# Editing a nanobody against a SAM-dependent methyltransferase

The target is a SAM-dependent methyltransferase from a Marinilabiliales bacterium.

Target sequence: MSTHSSRENHWNKIYNTKDTTKVSWFQENPSIALELLGKFDIAKTSKIIDVGGGDSRLIDKLIELDYQDVTVLDISRSAINKSRIRLGDDAKKVEWLVVDAAKFKPSTKYDFWYDRAAFHFLTDDDEIDYYINNLNNNITKGGMLILATFSIEGPDQCSGLNIKQYSEKSLNEKLKKHFTKEECFYHDHITPSGGKQNFIYCCFRKK

Starting nanobody binder, numbered sequentially along the chain: EVQLVESGGGLVQAGGSLRLSCVASGIITDENLMAWYRQPPGNERDWVATIFQDLTAYADSVKGRFTVSRDNAKNTLYLQMNSLEPEDTATYYCWDDEENIWGQGTLVTVSS

Predicted complex (target, then binder):
């Protein structure tokens, strides 16, 4: 009998019971992620990881644009399986990792590390420190890190779970030892029900 | 430890139908991603169909002709194959993703 964390059980329940297009974090077109890939001139051969990217549409666009080395990480096997079904045979082009980001042990370094709304579910300092240590050790020199979290002006909960809000300053304080901040900006995500969630996106380059 | 056993293969004329079954020795649920693959003589295994919950996906070569389904009460995965063509001749395998377990296969031969 496998032991599952309460976080893993929560996310599997969501993806087992809800239409993905109706959850608050759904983006039909992940235009910001795609713009940042272009802005930072990320090569098609670069090693990309999408953390918390389970049933996200970003992977669909990355395949369409012929990115050749893409990993999707999510704690929810159900979320990943929904993407695998949707992608059909193209799912074989992607490395799928079913693992808690707070326990992830990378076997390689990444050139582009994208995390939208996964990191902010880590509210325990030990888990946050572990994740930050992974960023420090597993992004290539000159590689890009994109963190998108609820801002101080955004919600303090999502899906009934507490989240940790961030500012440009607080993210930079956690990352400045090993990363140079390239830019931060705010963006209002419009949920399928029409609500607004203010995000901060911060882009860092590994020293 | 889950075991998968396929059955229902055989010789069939082109245009005919077969229904394959894959019985699991352990409990399977909607949380299992399961699939059918086939291995034509002298070739590698090719993906045929996948089922997860009530979602299904099919290889282009079988869309509209094959239907995958699951009966969790019987721990059984099915592949309904209609309008069979000689190119469908292969050993068909059932696969469970979580345990990475394959069945022994069942041979389907489609004659012209």

Every structure and every change in binding described here is a computed prediction, and none has been measured.

1. If the binder is given F52E, it will likely bind the target far worse. In the starting design, the binder's F52 sits in the CDR2 loop and lays its ring against S78, N81 and K82 on a target helix. With glutamate there, the model cannot place the binder with confidence. A negative charge might look like a good partner for the target's K82, but it probably cannot make up for the loss of a broad aromatic surface. The starting sequence remains the working design.

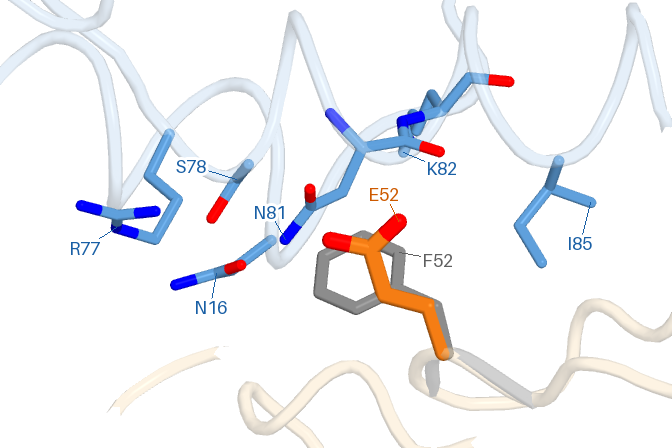
F52E, with the variant laid onto the earlier design's pose, showing the old side chain in gray, the new one in orange and target residues including S78, N81 and K82 in blue. Throughout, dashed lines are the polar contacts of just the one model drawn; the text counts only contacts that most of the models share.

2. Carrying Q53S+D97Q, the binder is predicted to interact with the target more weakly than the working design does. Its Q53, in CDR2, hydrogen-bonds to the target's N16, while D97, in CDR3, forms salt bridges with the target's R77 and R84. Serine has less reach than glutamine, and the second edit removes a negative charge, so either could be costly. The variant has no reliable pose to help separate the two, and both edits are dropped.

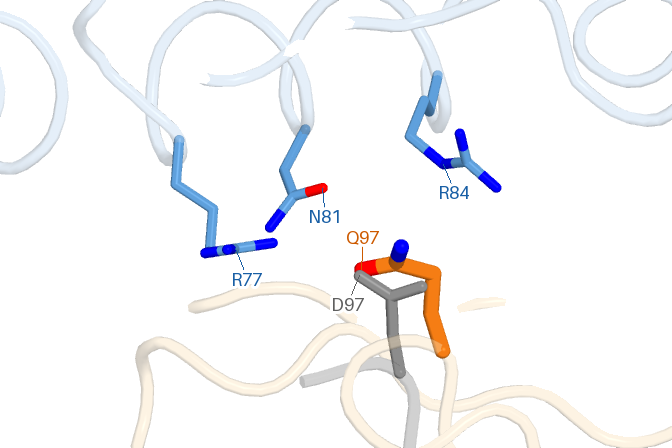
The binder's D97Q edit beside target residues R77, N81 and R84.

3. For T50W, the predicted verdict is a loss. The binder's T50, in CDR2, is a small residue resting against the target's I85. Tryptophan offers much more nonpolar surface, but that only helps if there is room for it. Crowding is a plausible explanation, though the modelled complex is too uncertain to show where the ring goes. Threonine stays.

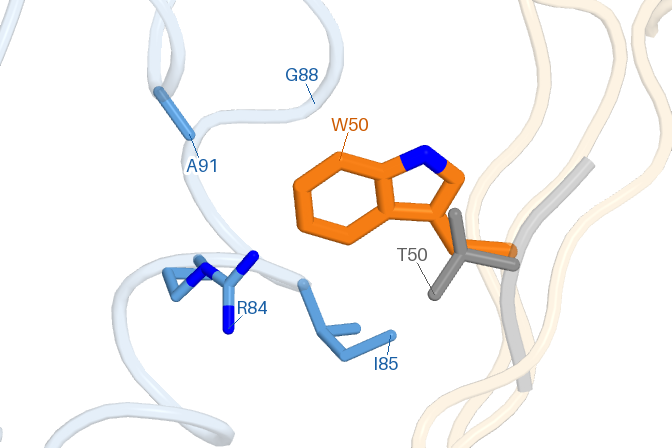
The binder's T50W edit with target residues R84, I85, G88 and A91.

4. Our model estimates that F52T+D97W greatly diminishes binding. Threonine takes away the binder's ring against the target's S78, N81 and K82, and tryptophan replaces the carboxylate that pairs with the target's R77 and R84. No convincing bound arrangement emerges. Giving up packing and charge pairing together is probably too much, although the share due to each is unknown. Neither edit is kept.

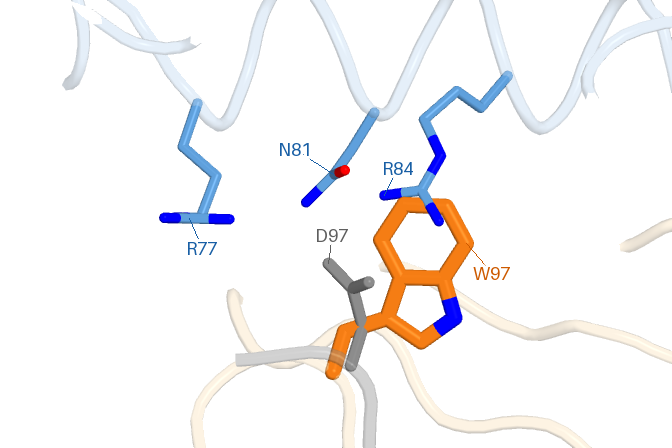
D97W, with the variant laid onto the earlier design's pose, near target residues R77, N81 and R84.

5. The L55F+D97S variant comes out as strongly detrimental in the prediction. In the working design, L55 of CDR2 leans on the target's I85. Phenylalanine keeps that position nonpolar but changes its shape, while serine at binder position 97 cannot form salt bridges with the target's arginines. The lost charge is a reasonable suspect, but the edits come together and the new contacts cannot be read reliably. The working design is unchanged.

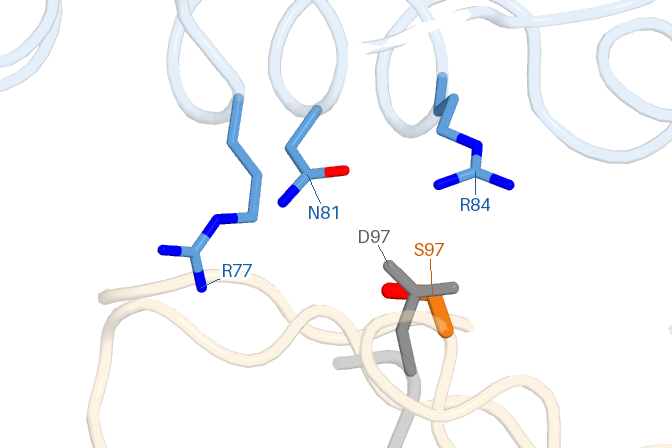
The binder's D97S edit with target residues R77, N81 and R84.

6. Given A57K, the binder is expected to bind the target better. Alanine at this CDR2 position touches only the target's I85. Lysine keeps that contact, extends to the target's G88 and hydrogen-bonds to the backbone of R86. A lysine is a long hydrocarbon stalk with a charged tip, and both parts may help here: the stalk can lie along the surface, while the tip suits the exposed backbone carbonyls typical of a helix end. A57K joins the working design.

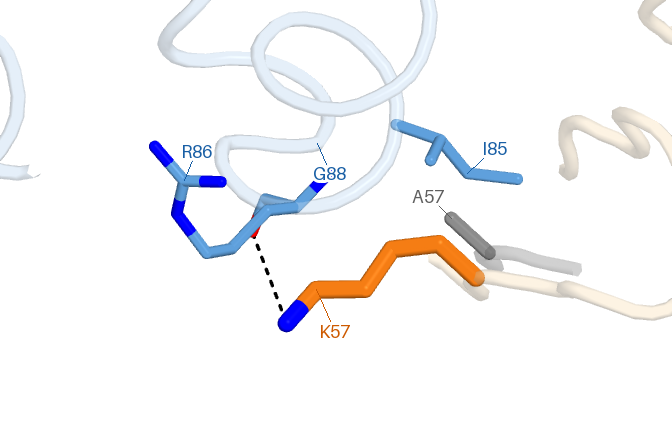
The binder's A57K edit alongside target residues I85, R86 and G88.

7. With L55F alone, the binder forms a modelled interaction weaker than that of the working design, which now carries K57. Leucine and phenylalanine both rest on the target's I85, so the contacts do not explain the difference. The larger ring finds no additional partner, and perhaps a flat, rigid side chain fits this spot less well than a branched one. Leucine is retained.

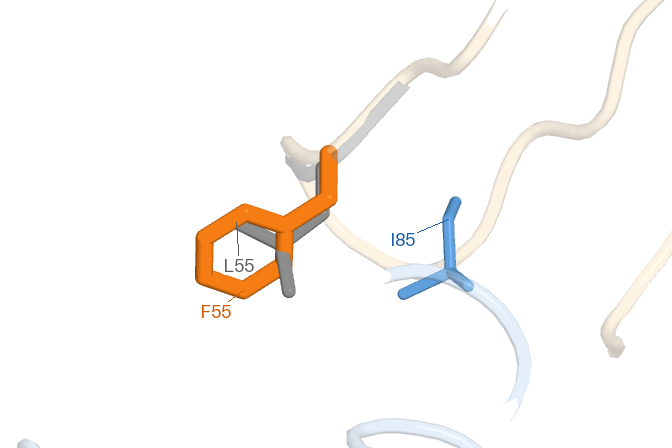
The binder's L55F edit next to the target's I85.

8. The computed verdict on L33Q+D97E is a large loss. The binder's L33, in CDR1, lies against the target's N81 and R84, and glutamine makes that position polar. Glutamate at binder position 97 preserves the charge that pairs with target arginine but carries it one carbon farther out. Salt bridges depend on geometry as well as charge, so even this conservative edit could matter. With no dependable pose and two edits at once, the cause stays open, and both are discarded.

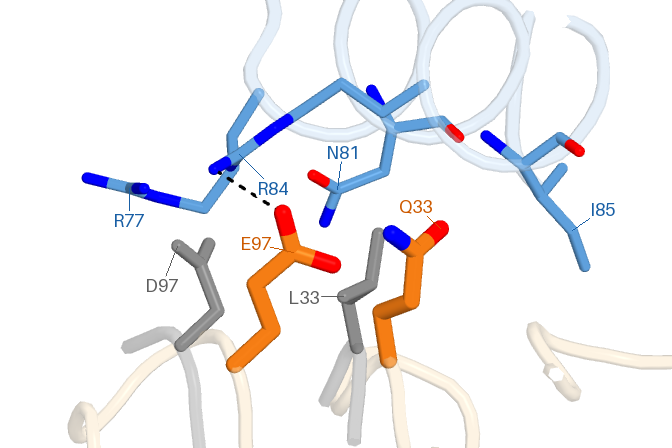
The binder's L33Q+D97E edits with target residues R77, N81, R84 and I85.

9. By our model's estimate, L33N+L55Y sharply reduces binding. Two binder leucines go at once: L33, which meets the target's N81 and R84, and L55, which meets I85. Asparagine is smaller and polar, while tyrosine is bulkier and ends in a hydroxyl. The pair may spoil the nonpolar fit along the target helix, but the model does not settle on a complex that could confirm this. Both leucines remain in the working design.

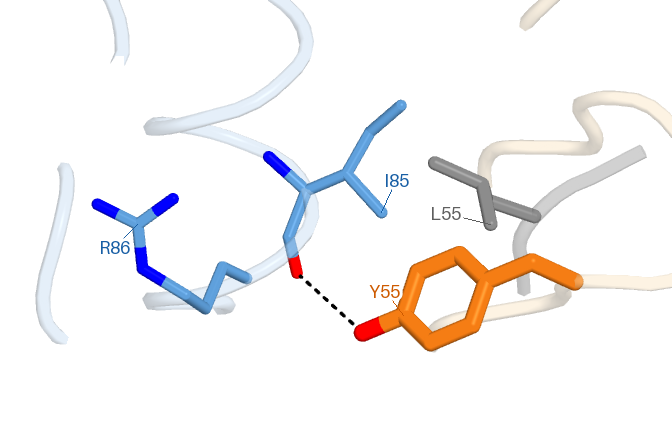
The binder's L55Y edit near target residues I85 and R86.

10. The Q53P variant is predicted to be highly detrimental. The binder's Q53 hydrogen-bonds to the target's N16, which a proline side chain cannot do. Proline also restricts the backbone and removes its amide hydrogen, so it may reshape CDR2 right beside the aromatic residue at position 52. That remains an inference, because the variant's placement on the target is uncertain. Glutamine stays.

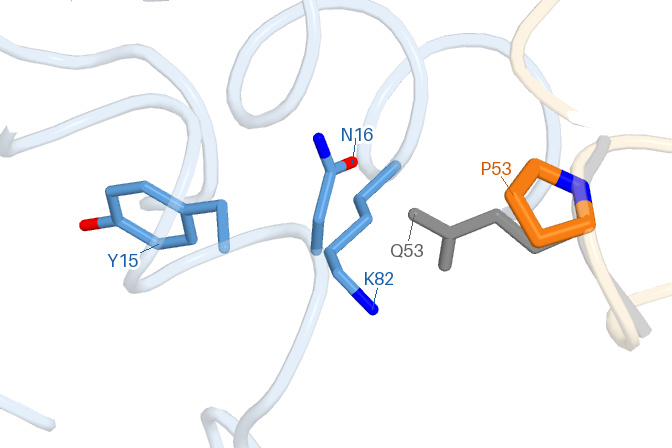
The binder's Q53P edit with target residues Y15, N16 and K82.

11. If the binder receives F52Y, the model expects it to bind better. Phenylalanine lies against the target's S78, N81 and K82. Tyrosine still rests on N81 and now hydrogen-bonds to S78, although the K82 contact drops out in this structure. Set beside the poor predictions for glutamate and for the pair containing threonine, this suggests that the site favors an aromatic ring and can reward a polar group added to it. F52Y is carried forward with A57K.

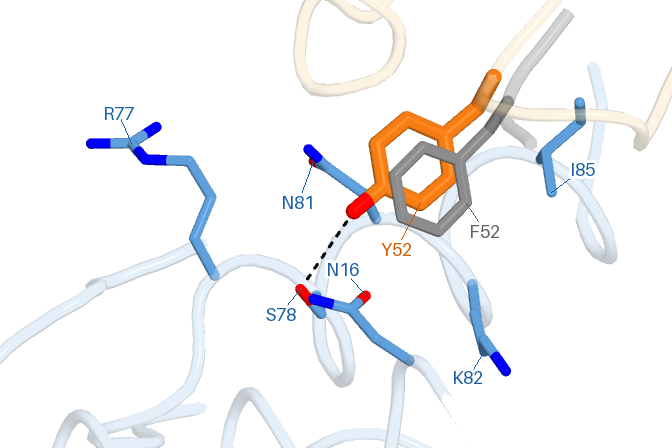
The binder's F52Y edit among target residues N16, R77, S78, N81, K82 and I85.

12. Carrying L55R, the binder has a far weaker predicted interaction than the working design. Arginine keeps leucine's contact with the target's I85 and also presses against K82, which brings two positive charges close together. Repulsion is the likely cost. Compare the binder's K57, only two positions along: whether a positive side chain helps seems to depend on what its tip meets. L55R is set aside.

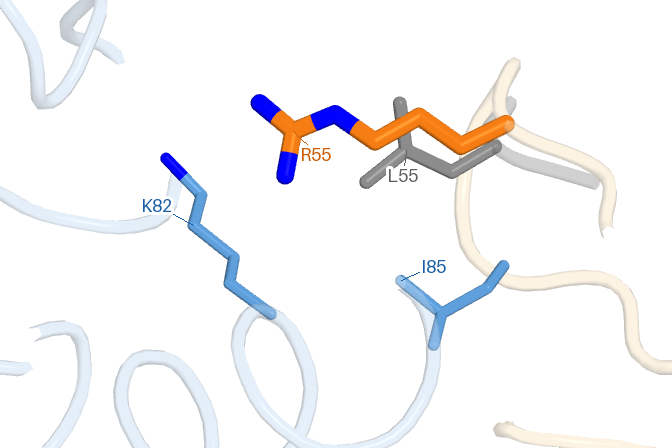
The binder's L55R edit beside target residues K82 and I85.

13. For L55Q, the modelled verdict is a loss. Glutamine still touches the target's I85, and new contacts even appear elsewhere: the binder's Y52 reaches I85, and its Q53 hydrogen-bonds to the target's K82. The contacts alone therefore do not account for the result. One possibility is that a polar amide, which gives up favorable interactions with water on entering an interface, is a poorer neighbor for isoleucine than leucine is. The working design keeps L55.

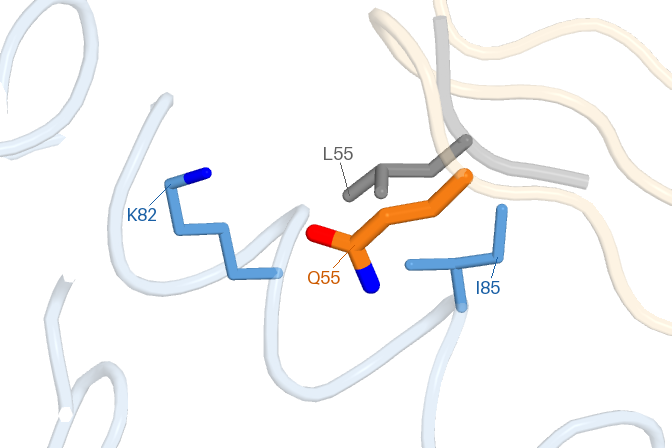
The binder's L55Q edit with target residues K82 and I85.

14. Our model estimates that N100D diminishes binding. Neither asparagine nor aspartate at this position in the binder's CDR3 makes a consistent contact with the target, so the interface offers no direct explanation. The added negative charge might alter how the loop sits, and with it the nearby D97, but that is speculation. The edit is not kept.

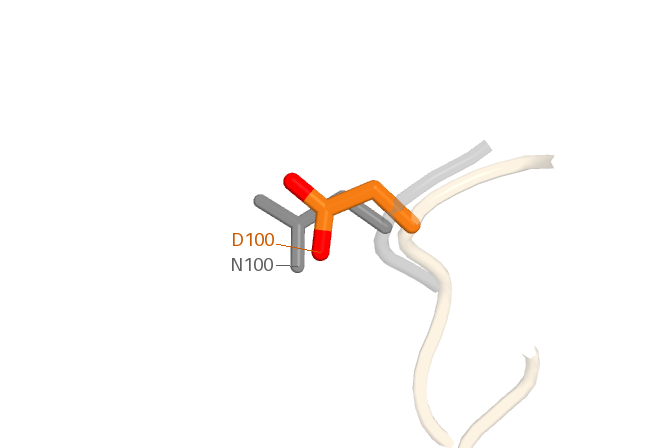
The binder's N100D edit, with no target residue close enough to be drawn.

15. The L33F+T50G variant comes out as beneficial in the prediction. Phenylalanine at binder position 33 keeps leucine's contacts with the target's N81 and R84 and adds I85. Glycine at position 50 gives up most of threonine's contact with that same isoleucine, and the binder's Y52 gains packing against the target's S78. It looks like a trade of space, in which one side chain disappears and a larger one from another loop takes over its partner. Neither edit is tested alone, so the credit belongs to the pair, and both enter the working design.

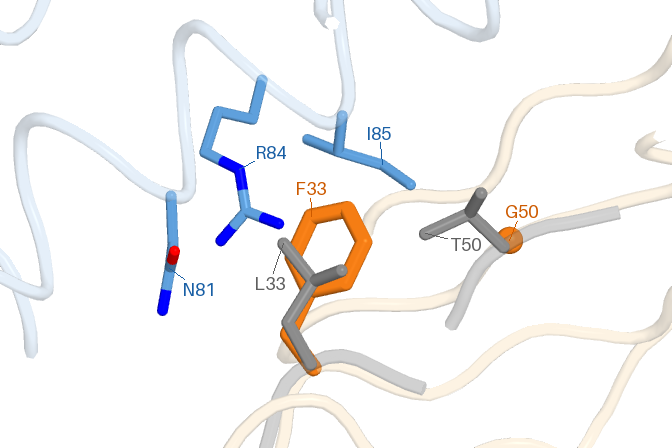
The binder's L33F+T50G edits with target residues N81, R84 and I85.

16. Given E31D, the binder is expected to bind the target about as well as before. Its E31, in CDR1, hydrogen-bonds to the target's N16 in the starting model and to S78 in the working design. The shorter aspartate loses that bond and only grazes the target's N16 and N81. The bond may be worth little, as is common when water can stand in for a polar partner. With no predicted advantage to switching, E31 stays.

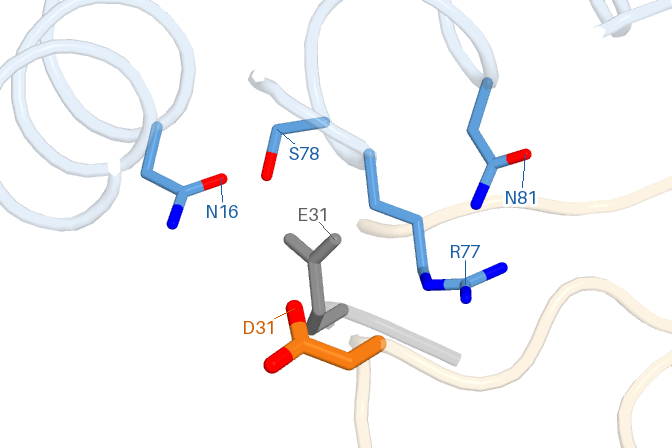
The binder's E31D edit near target residues N16, R77, S78 and N81.

17. With K57G, the binder's computed interaction is far weaker than that of the working design. At this stage its K57 lies across the target's I85 and G88, though the earlier bond to the R86 backbone is no longer seen. Glycine leaves only a glancing contact with I85, and the hydrogen bond between the binder's E31 and the target's S78 disappears too. Lost packing, perhaps along with a more flexible backbone, may shift how the whole binder sits. Lysine is retained.

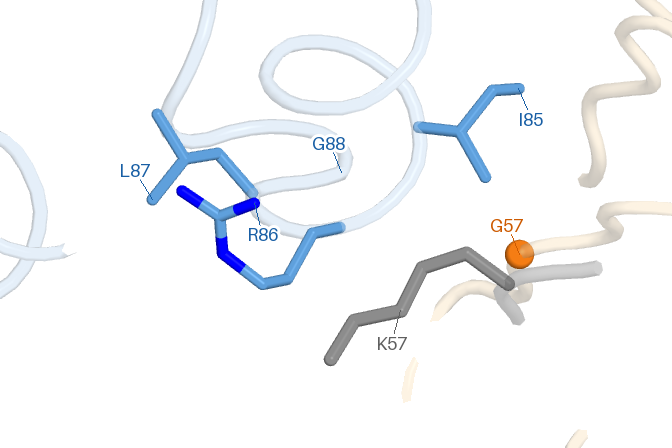
The binder's K57G edit with target residues I85, R86, L87 and G88.

The best design overall is the one from variant 15, which carries L33F+T50G+F52Y+A57K. It is predicted to bind far better than the starting nanobody, and its modelled interface is moderately confident.

Final sequence: EVQLVESGGGLVQAGGSLRLSCVASGIITDENFMAWYRQPPGNERDWVAGIYQDLTKYADSVKGRFTVSRDNAKNTLYLQMNSLEPEDTATYYCWDDEENIWGQGTLVTVSS

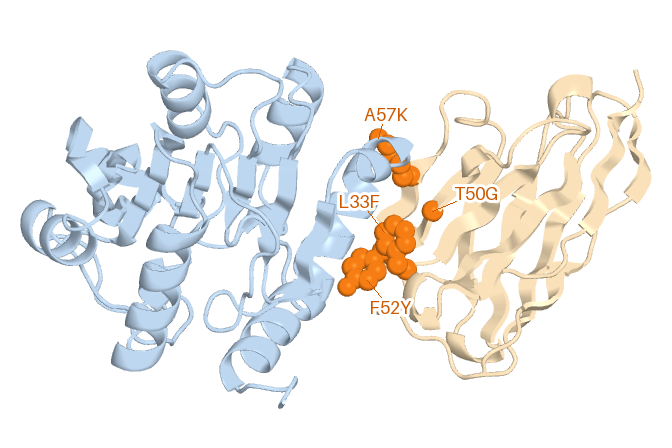
The whole final complex, with the target in pale blue, the binder in pale orange and the side chains that differ from the start as orange spheres.

The predictions favor a binder that covers the target's helical face from S78 to I85 with well-fitted nonpolar surface. The target's I85 is the center of this patch, met in the final model by the binder's F33, Y52, L55 and K57. The preferred choices are tyrosine at 52, for its ring and its hydrogen bond to the target's S78, and lysine at 57, long enough to reach the target's G88. Leucine fares better at 55 than any replacement tried, and phenylalanine at 33 is favored together with glycine at 50.

Around that center, the binder's D97 forms a salt bridge with the target's R84, and its Q53 hydrogen-bonds to the target's N16. The predictions support keeping a short acid and an amide at these positions, although D97 is only ever changed alongside another residue. The binder's framework residue W47 rests on the target's G88 and D89 but is never edited, and binder position 31 accepts either acidic side chain.

On the binder, the predictions argue against removing the ring at 52, placing tryptophan at 50 or proline at 53, stripping position 57 to glycine, and introducing aspartate at 100. Polar residues at 33 also fare badly, though only paired edits test them. At 55, they disfavor aromatic and polar replacements, and especially a positive charge next to the target's K82.